The target is protein archease from the TACK group.

Target sequence: MHRNKKFKFLEHTADVYIASYGKNIEEAFENAASAMFEVMTNTKKINPSFEESITVEAKDELALLYNWLEALLVNFEIKNMLYSKFKIFPFKKNPDSLIIEAKAWGELFDPKKHTQKVGVKAVTYHRMEIIKKRNEVILEFILDI

Starting binder, a 63-residue minibinder: MSEERRRELEREAAELIERILELFKEMNRALLRGEDERFDALHRVFIELRQRLREVHAELRAQ

A model of the two together, with the target as the first chain:
Amino acid sequence: MHRNKKFKFLEHTADVYIASYGKNIEEAFENAASAMFEVMTNTKKINPSFEESITVEAKDELALLYNWLEALLVNFEIKNMLYSKFKIFPFKKNPDSLIIEAKAWGELFDPKKHTQKVGVKAVTYHRMEIIKKRNEVILEFILDI
Amino acid sequence: MSEERRRELEREAAELIERILELFKEMNRALLRGEDERFDALHRVFIELRQRLREVHAELRAQ
């Protein structure tokens, strides 16, 4: 029986510890974003009605993962947007940086529609890892709740 | 809540948003340049302001 696994919650005493999976790094980053919003609400209840463009830049892939997730969380906090669908184009490489160009789809948070599960305070570098296997990329990270 | 209180919270939210976005840009520059000490200092303030914004938004949504 085949399963396509996007992410898995790892055991932790004070925070949410996540493993997300993809066939490549872009897909793993997309699924990491999905996992973060699933911590906060039922993403099946988020209509992907509005499209936003997101660009982040960082020195390396770990910093890029941090910036990717934090930018989305900041957008939620500032614009009250919840996201349920993501598309990351292949990373752009500059001489000294990596760039994500992405689209995210979602809708405004509506407390009558969107269950509030757990609030995420921040994305942390603690235990953040990118594990590249022959046909799979695994991201491990912790969300501060 | 009174209309005066609502306007006050809306003003505070706008100020917080402006500062949060500015801090995020500064943090991204520090991170790109490997300026760890500056990043850490900015990050502490960034997290504090975001917490306050969440509280302001929660109060505005109460009812």
């Amino acid at each position: 029986m085949h399963r396509n696994k996007k992410f898995k919650f790892l055991e932790h005493t004070a925070d949410v510890y996540i493993a997300s999976y993809g066939k490549n790094i872009e897909e793993a980053f997309e699924n990491a974003a999905s996992a973060m919003f699933e911590v906060m609400t039922n993403t099946k209840k988020i209509n992907p009605s509005f499209e936003e463009s997101i660009t982040v830049e960082a020195k390396d892939e770990l910093a890029l993962l941090y910036n990717w997730l934090e930018a989305l969380l900041v957008n939620f906090e500032i614009k009250n947007m919840l996201y349920s669908k993501f598309k990351i184009f292949p990373f752009k490489k500059n001489p000294d940086s990596l760039i994500i160009e992405a689209k995210a789809w979602g809708e405004l948070f509506d407390p009558k529609k969107h269950t509030q599960k757990v609030g995420v305070k921040a994305v942390t570098y603690h235990r953040m890892e990118i594990i590249k296997k022959r046909n799979e990329v695994i991201l491990e990270f912790i969300l501060d709740i | 809540m009174s209309e005066e209180r609502r306007r006050e919270l809306e003003r505070e939210a706008a100020e917080l948003i402006e500062r949060i976005l500015e801090l995020f840009k500064e943090m991204n520059r520090a991170l790109l340049r490997g300026e760890d000490e500056r990043f850490d200092a900015l990050h502490r303030v960034f997290i504090e302001l975001r917490q306050r914004l969440r509280e302001v938004h929660a109060e505005l949504r109460a009812q």

All structures and changes in binding described here are computed predictions rather than measurements.

## Variant 1: L31F

The predicted consequence of L31F is weakened binding. In the binder's first helix, L31 rests against target A63. Phenylalanine keeps that contact and also reaches target Y125, so the added contact brings no benefit. The rigid ring may fit this space less comfortably than leucine does. The starting design remains the baseline.

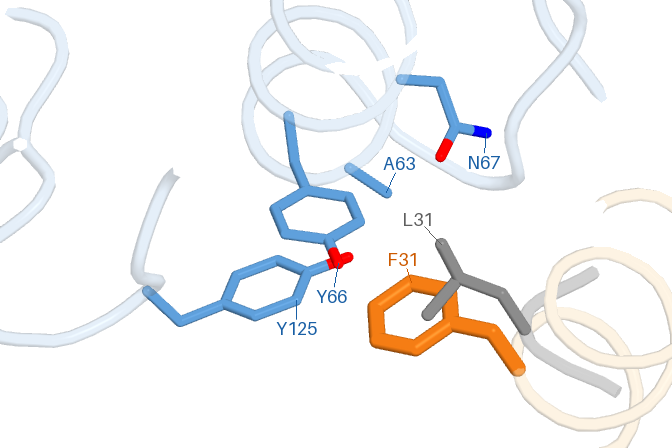
L31F beside target A63, Y66, N67 and Y125, with the old side chain in gray, the new one in orange and target residues in blue. Throughout, dashed lines are the polar contacts of just the one model drawn; the text counts only contacts that most of the models share.

## Variant 2: H57K

When binding to the target is modelled for H57K, the variant binds more strongly than the baseline. H57, late in the second helix, hydrogen-bonds to the backbone of target E77. Lysine keeps this bond and adds bonds to target N80 and the I78 backbone, while binder R61 loses its packing against target F109. A flexible side chain may settle more easily than histidine where this target helix ends. H57K enters the baseline.

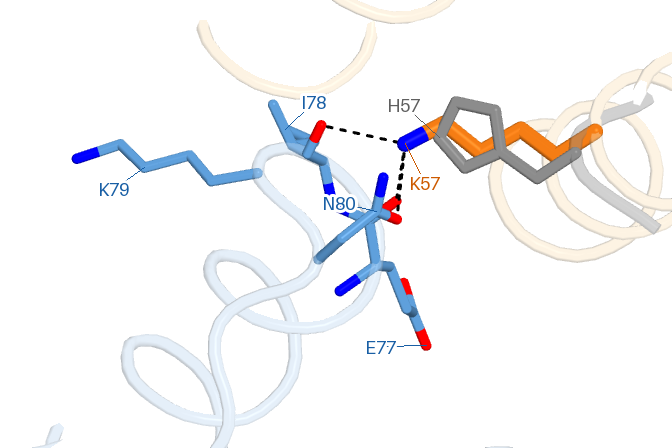
H57K with target E77, I78, K79 and N80.

## Variant 3: F46H

Relative to the baseline, F46H is predicted to make a much poorer binder. F46, in the second helix, packs against target V74. With histidine there, the complex cannot be modelled reliably, so its contacts are unknown. A smaller, polar ring is plausibly a poor replacement against a hydrophobic valine. F46 stays.

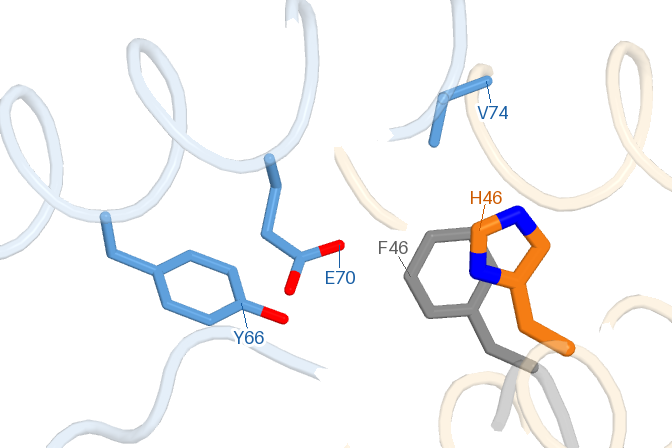
F46H near target Y66, E70 and V74.

## Variant 4: L21V and K57H

The modelled grip of the variant carrying L21V and K57H loosens sharply. L21 in the first helix packs against target I78, which the shorter valine only grazes. Histidine at binder position 57 retains the bond to the target's E77 backbone but gives up those to I78 and N80. Undoing H57K presumably accounts for some of the loss and thinner hydrophobic packing for more, although L21V is not tested alone. Neither substitution is kept.

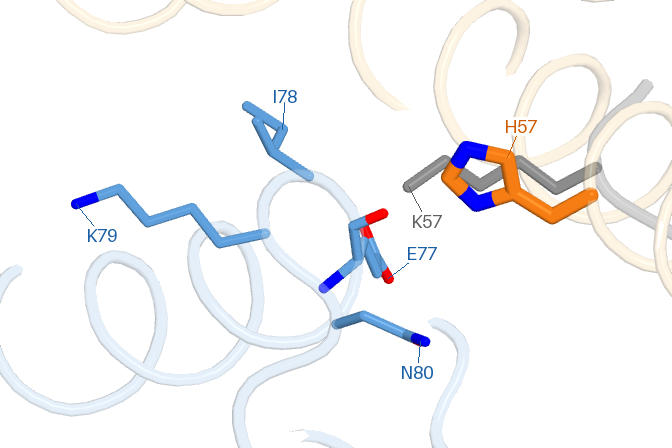
K57H with target E77, I78, K79 and N80.

## Variant 5: R50K

Predicted affinity following R50K stays about level with the baseline. From the second helix, R50 forms salt bridges with target E70 and E77, packs against V74 and E77, and hydrogen-bonds to the K121 backbone. Lysine preserves all of this except the V74 contact. Elsewhere, binder L31 gains packing on target Y66 and binder F46 on target E70, while binder L32 loses target E57. The positive charge between the glutamates seems to matter more than which residue supplies it. The baseline keeps arginine.

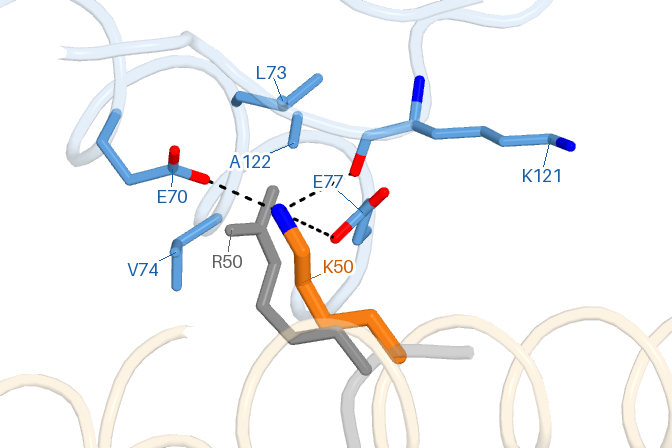
R50K among target E70, L73, V74, E77, K121 and A122.

## Variant 6: L32P and R54E

Together, L32P and R54E greatly weaken predicted binding. In the baseline, L32 near the end of the first helix packs against target E57, A58 and K59, and R54 in the second helix forms a salt bridge with target E77 and lies against K121. The variant yields no trustworthy bound arrangement. Proline could distort the helix, and glutamate could repel target E77, but their effects cannot be separated. Both are discarded.

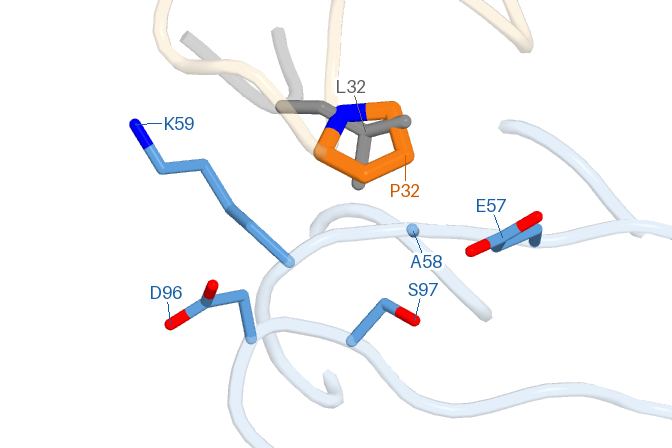
L32P near target E57, A58, K59, D96 and S97.

## Variant 7: L21W

Assessed for binding to the target, the L21W variant is predicted to bind far less strongly than the baseline. Leucine makes a simple aliphatic contact with target I78, whereas with tryptophan the binder's placement becomes uncertain. The indole may be too bulky for the space between the first helix and the target. L21 is retained.

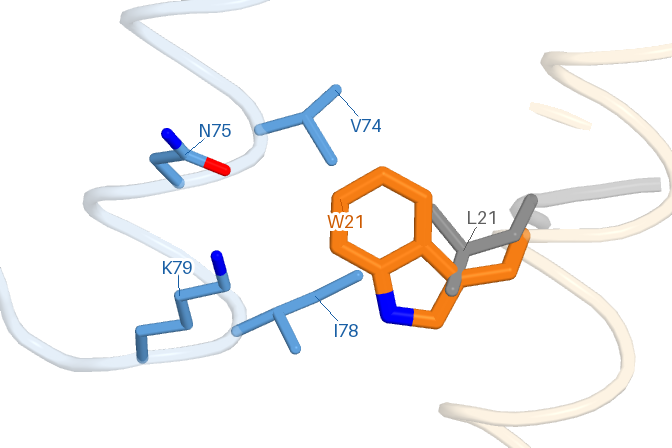
L21W near target V74, N75, I78 and K79.

## Variant 8: F24R

Compared with the baseline, F24R gives a poorer binder in the prediction. F24, in the first helix, lies across target E70 and A71. Arginine keeps only the A71 contact and forms no salt bridge with E70, despite its charge. This patch appears to suit a flat, nonpolar ring better than a flexible charged chain. The baseline is unchanged.

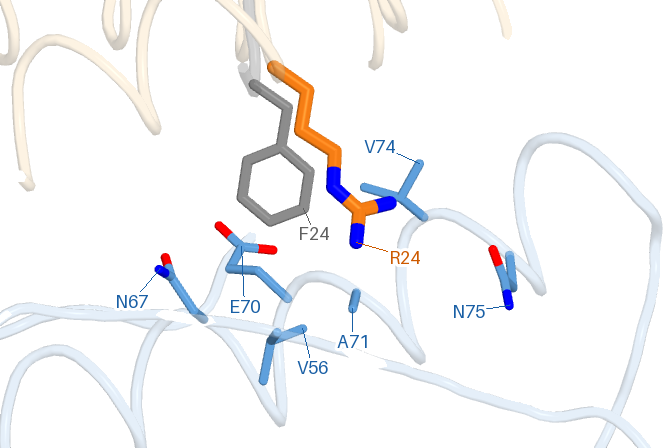
F24R with target N67, E70, A71 and V74.

## Variant 9: L31I and I47K

With L31I and I47K, the computed grip on the target becomes much looser. In the current baseline, L31 only brushes target K59, A63, N67 and Y125, and I47 in the second helix is marginally in contact with target E70 and A122. I31 packs against target Y66, while K47 packs against A122 and forms a salt bridge with D144. Binder R50 trades target V74 for L73.

These apparent gains do not explain the loss. Altered branching at position 31 or an extra charge close to binder R50 could be responsible, and neither substitution is carried forward.

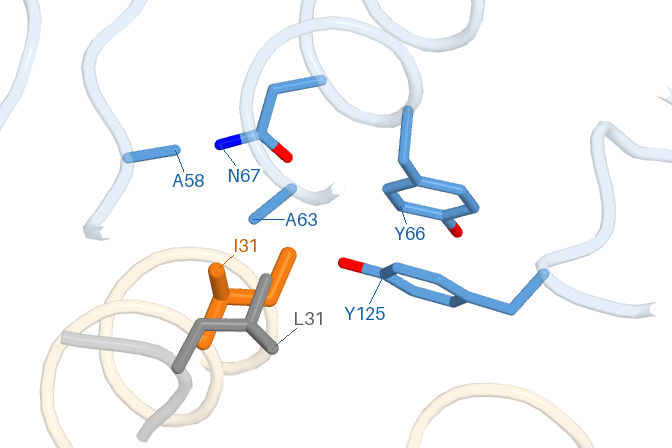
L31I beside target A58, A63, Y66, N67 and Y125.

## Variant 10: F39V

Following F39V, predicted affinity falls below that of the baseline. F39, early in the second helix, packs against target Y66 and Y125, while valine makes no lasting contact with the target. The likely cause is lost aromatic packing, since valine is too short to reach the tyrosines. F39 stays.

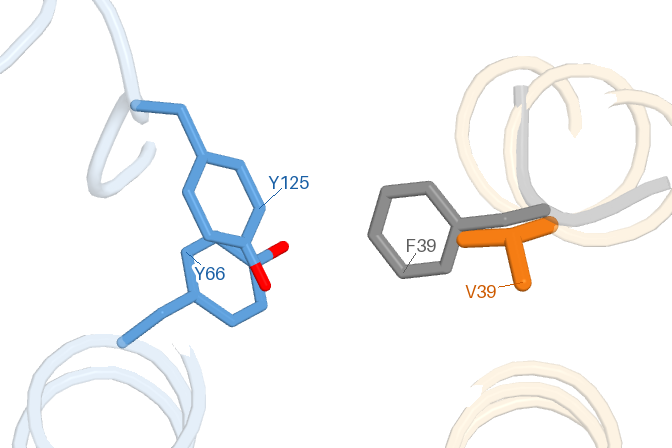
F39V with target Y66 and Y125.

## Variant 11: N28Q and R50K

The predicted consequence of pairing N28Q with R50K is strengthened binding. N28 in the first helix hydrogen-bonds to target N67, whereas glutamine only skims target V56 and N67. K50 keeps the salt bridges with target E70 and E77 and the packing on E77, but loses V74 and the bond to the K121 backbone. As with R50K alone, binder L31 gains target Y66 and binder F46 gains target E70.

Because R50K by itself is about neutral, the improvement probably needs N28Q, either on its own or in concert with the lysine. The contacts do not show why it would help. Both substitutions enter the baseline.

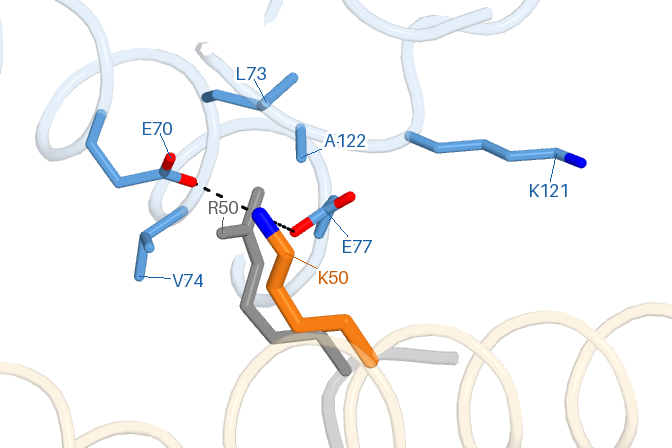
R50K in the paired variant, among target E70, L73, V74, E77, K121 and A122.

## Variant 12: F24M

In the modelled complex, the F24M variant binds much less strongly than the baseline. Methionine keeps phenylalanine's contact with target A71 but exchanges E70 for V74. Both arginine and methionine lose the packing on E70, which suggests that the breadth and rigidity of the ring matter and that hydrophobicity alone is insufficient. Why methionine costs so much is not evident from the contacts. F24 is retained.

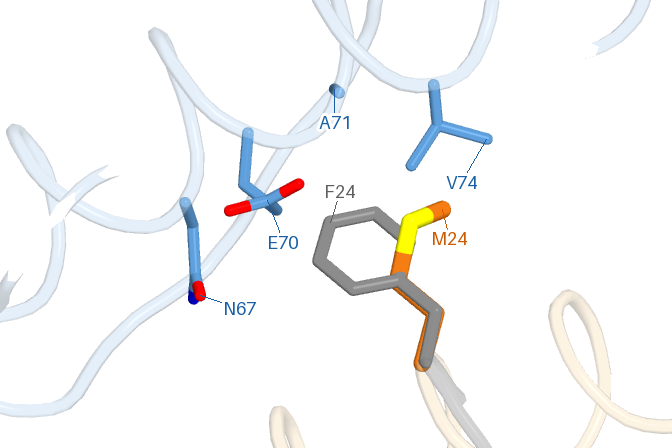
F24M with target N67, E70, A71 and V74.

## Variant 13: L32M

Relative to the baseline, L32M is predicted to make a far better binder. L32 now packs against only target A58 and K59. Methionine keeps these and extends to target E57 and S97. Its longer, unbranched side chain can probably follow this strand-and-loop surface more closely, lying along the nonpolar parts of otherwise polar residues. L32M joins the baseline.

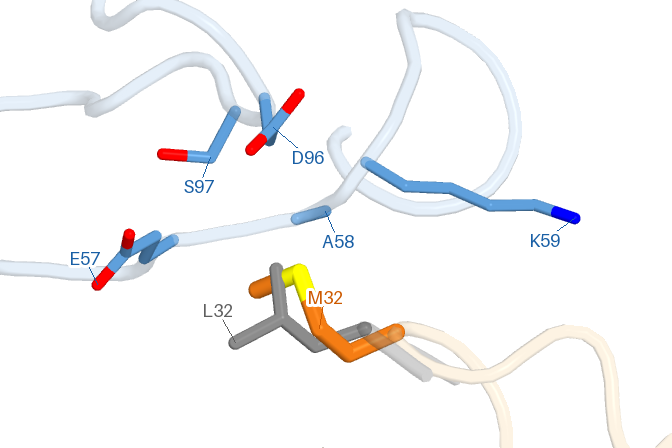
L32M among target E57, A58, K59, D96 and S97.

## Variant 14: L31Q

The predicted grip of the L31Q variant loosens. In this baseline, L31 packs against target A63, Y66 and Y125. Glutamine keeps A63 and hydrogen-bonds to target N67 and Y125, but it gives up the packing on the tyrosines, and binder D40 loses its hydrogen bond to target H126. The new polar bonds apparently do not repay these losses. Taken with L31F, this points to a site that favors a medium-sized aliphatic residue. L31 stays.

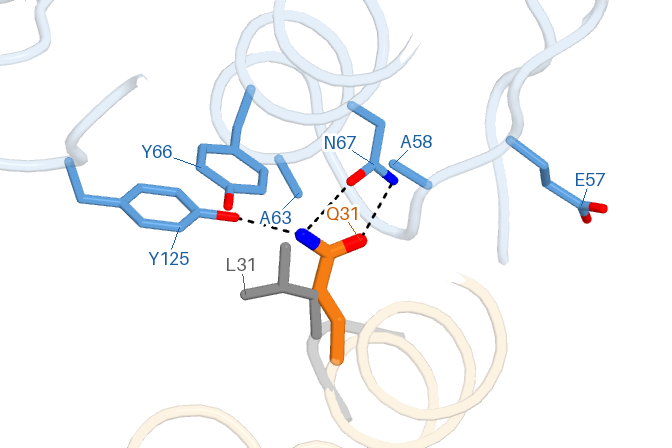
L31Q beside target A63, Y66, N67 and Y125.

## Variant 15: K57Y

Computed affinity following K57Y is roughly maintained. By this stage, K57 hydrogen-bonds only to the backbone of target E77. Tyrosine loses that bond and sits in light contact with target E77 and I78. The bond therefore seems dispensable, and lysine's earlier advantage over histidine may not rest on charge or hydrogen bonding alone. The baseline keeps K57.

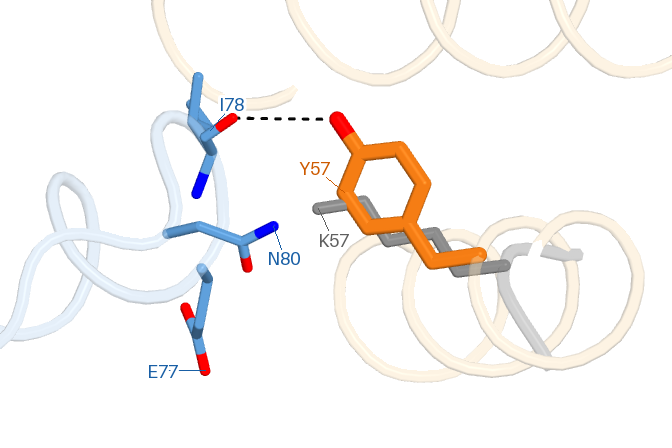
K57Y near target E77, I78 and N80.

## Variant 16: L21F and F24Q

The combination of L21F and F24Q leads to greatly weakened binding in the prediction. F21 keeps leucine's contact with target I78 and adds V74. Q24 only grazes target E70, A71 and V74, losing phenylalanine's packing on E70 and A71. The other substitutions at binder position 24 make the missing ring a likely contributor, though crowding at position 21 may also play a part. Neither is kept.

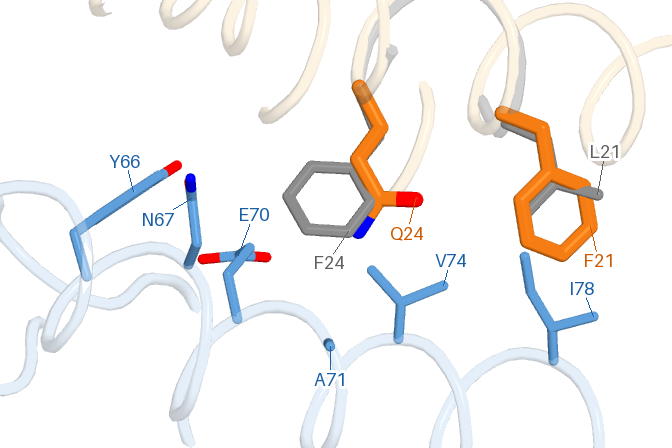
L21F and F24Q along target N67, E70, A71, V74 and I78.

## Variant 17: F46W

Binding to the target is predicted to be far weaker for the F46W variant than for the baseline. Tryptophan packs against target E70 and V74 just as phenylalanine does, but the surroundings shift. Binder F24 gains target V74 and binder K50 bonds to the target's K121 backbone, while binder H43 loses its hydrogen bond to target Y66. The larger ring may disturb how the helices sit on the target. Together with F46H, this suggests a need for both phenylalanine's size and its nonpolar character. F46 stays.

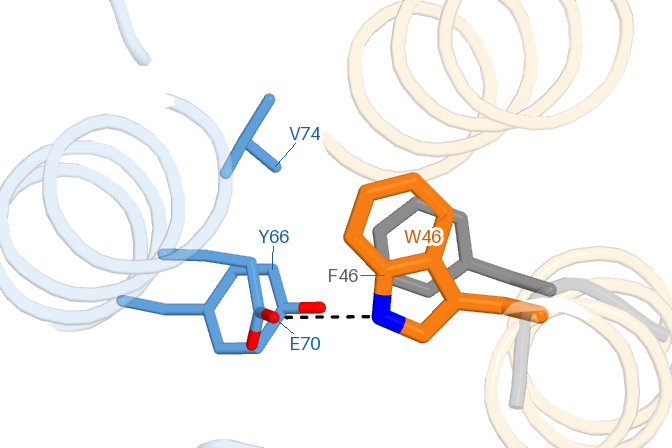
F46W near target Y66, E70 and V74.

## The final design and what the target favors

The best design overall is variant 13, which carries N28Q, L32M, R50K and H57K. It is predicted to bind far more strongly than the starting design, and its interface is modelled with confidence.

Final sequence: MSEERRRELEREAAELIERILELFKEMQRALMRGEDERFDALHRVFIELKQRLREVKAELRAQ

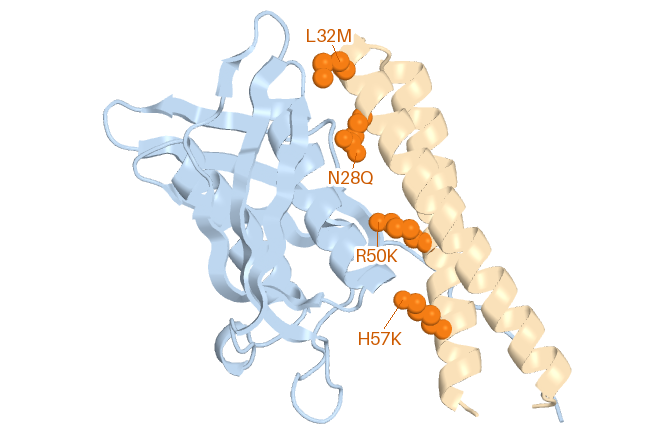
The whole final complex, with the target in pale blue, the binder in pale orange and the side chains that differ from the start as orange spheres.

The predictions favor a closely fitted nonpolar face along the target helix from A63 to I78. On the binder, that means leucine at 21 against target I78, phenylalanine at 24 over E70 and A71, and phenylalanine at 46 against E70 and V74. Binder L31 and F39 cover target Y66 and Y125, with L31 also meeting A63. Methionine at binder position 32, reaching target E57, A58, K59 and S97, gives the largest predicted gain from a single substitution.

Around this face, the favored designs keep positive side chains at binder positions 50 and 54, facing target E70 and E77. Lysine and arginine are comparable at 50, and lysine is favored when paired with glutamine at 28. At 57, lysine is preferred to histidine, and tyrosine does about as well as lysine. Binder H43 and D40 hydrogen-bond to target Y66 and H126, respectively, though neither is tested directly.

The predictions argue against tryptophan at binder position 21 or 46, histidine at 46, removing the ring at 24 or 39, and a bulkier or polar residue at 31. Proline at 32, glutamate at 54 and lysine at 47 also warrant caution, although each appears only in a paired variant. Extra contacts alone are a poor guide, since several variants gain packing, hydrogen bonds or a salt bridge and still lose predicted affinity.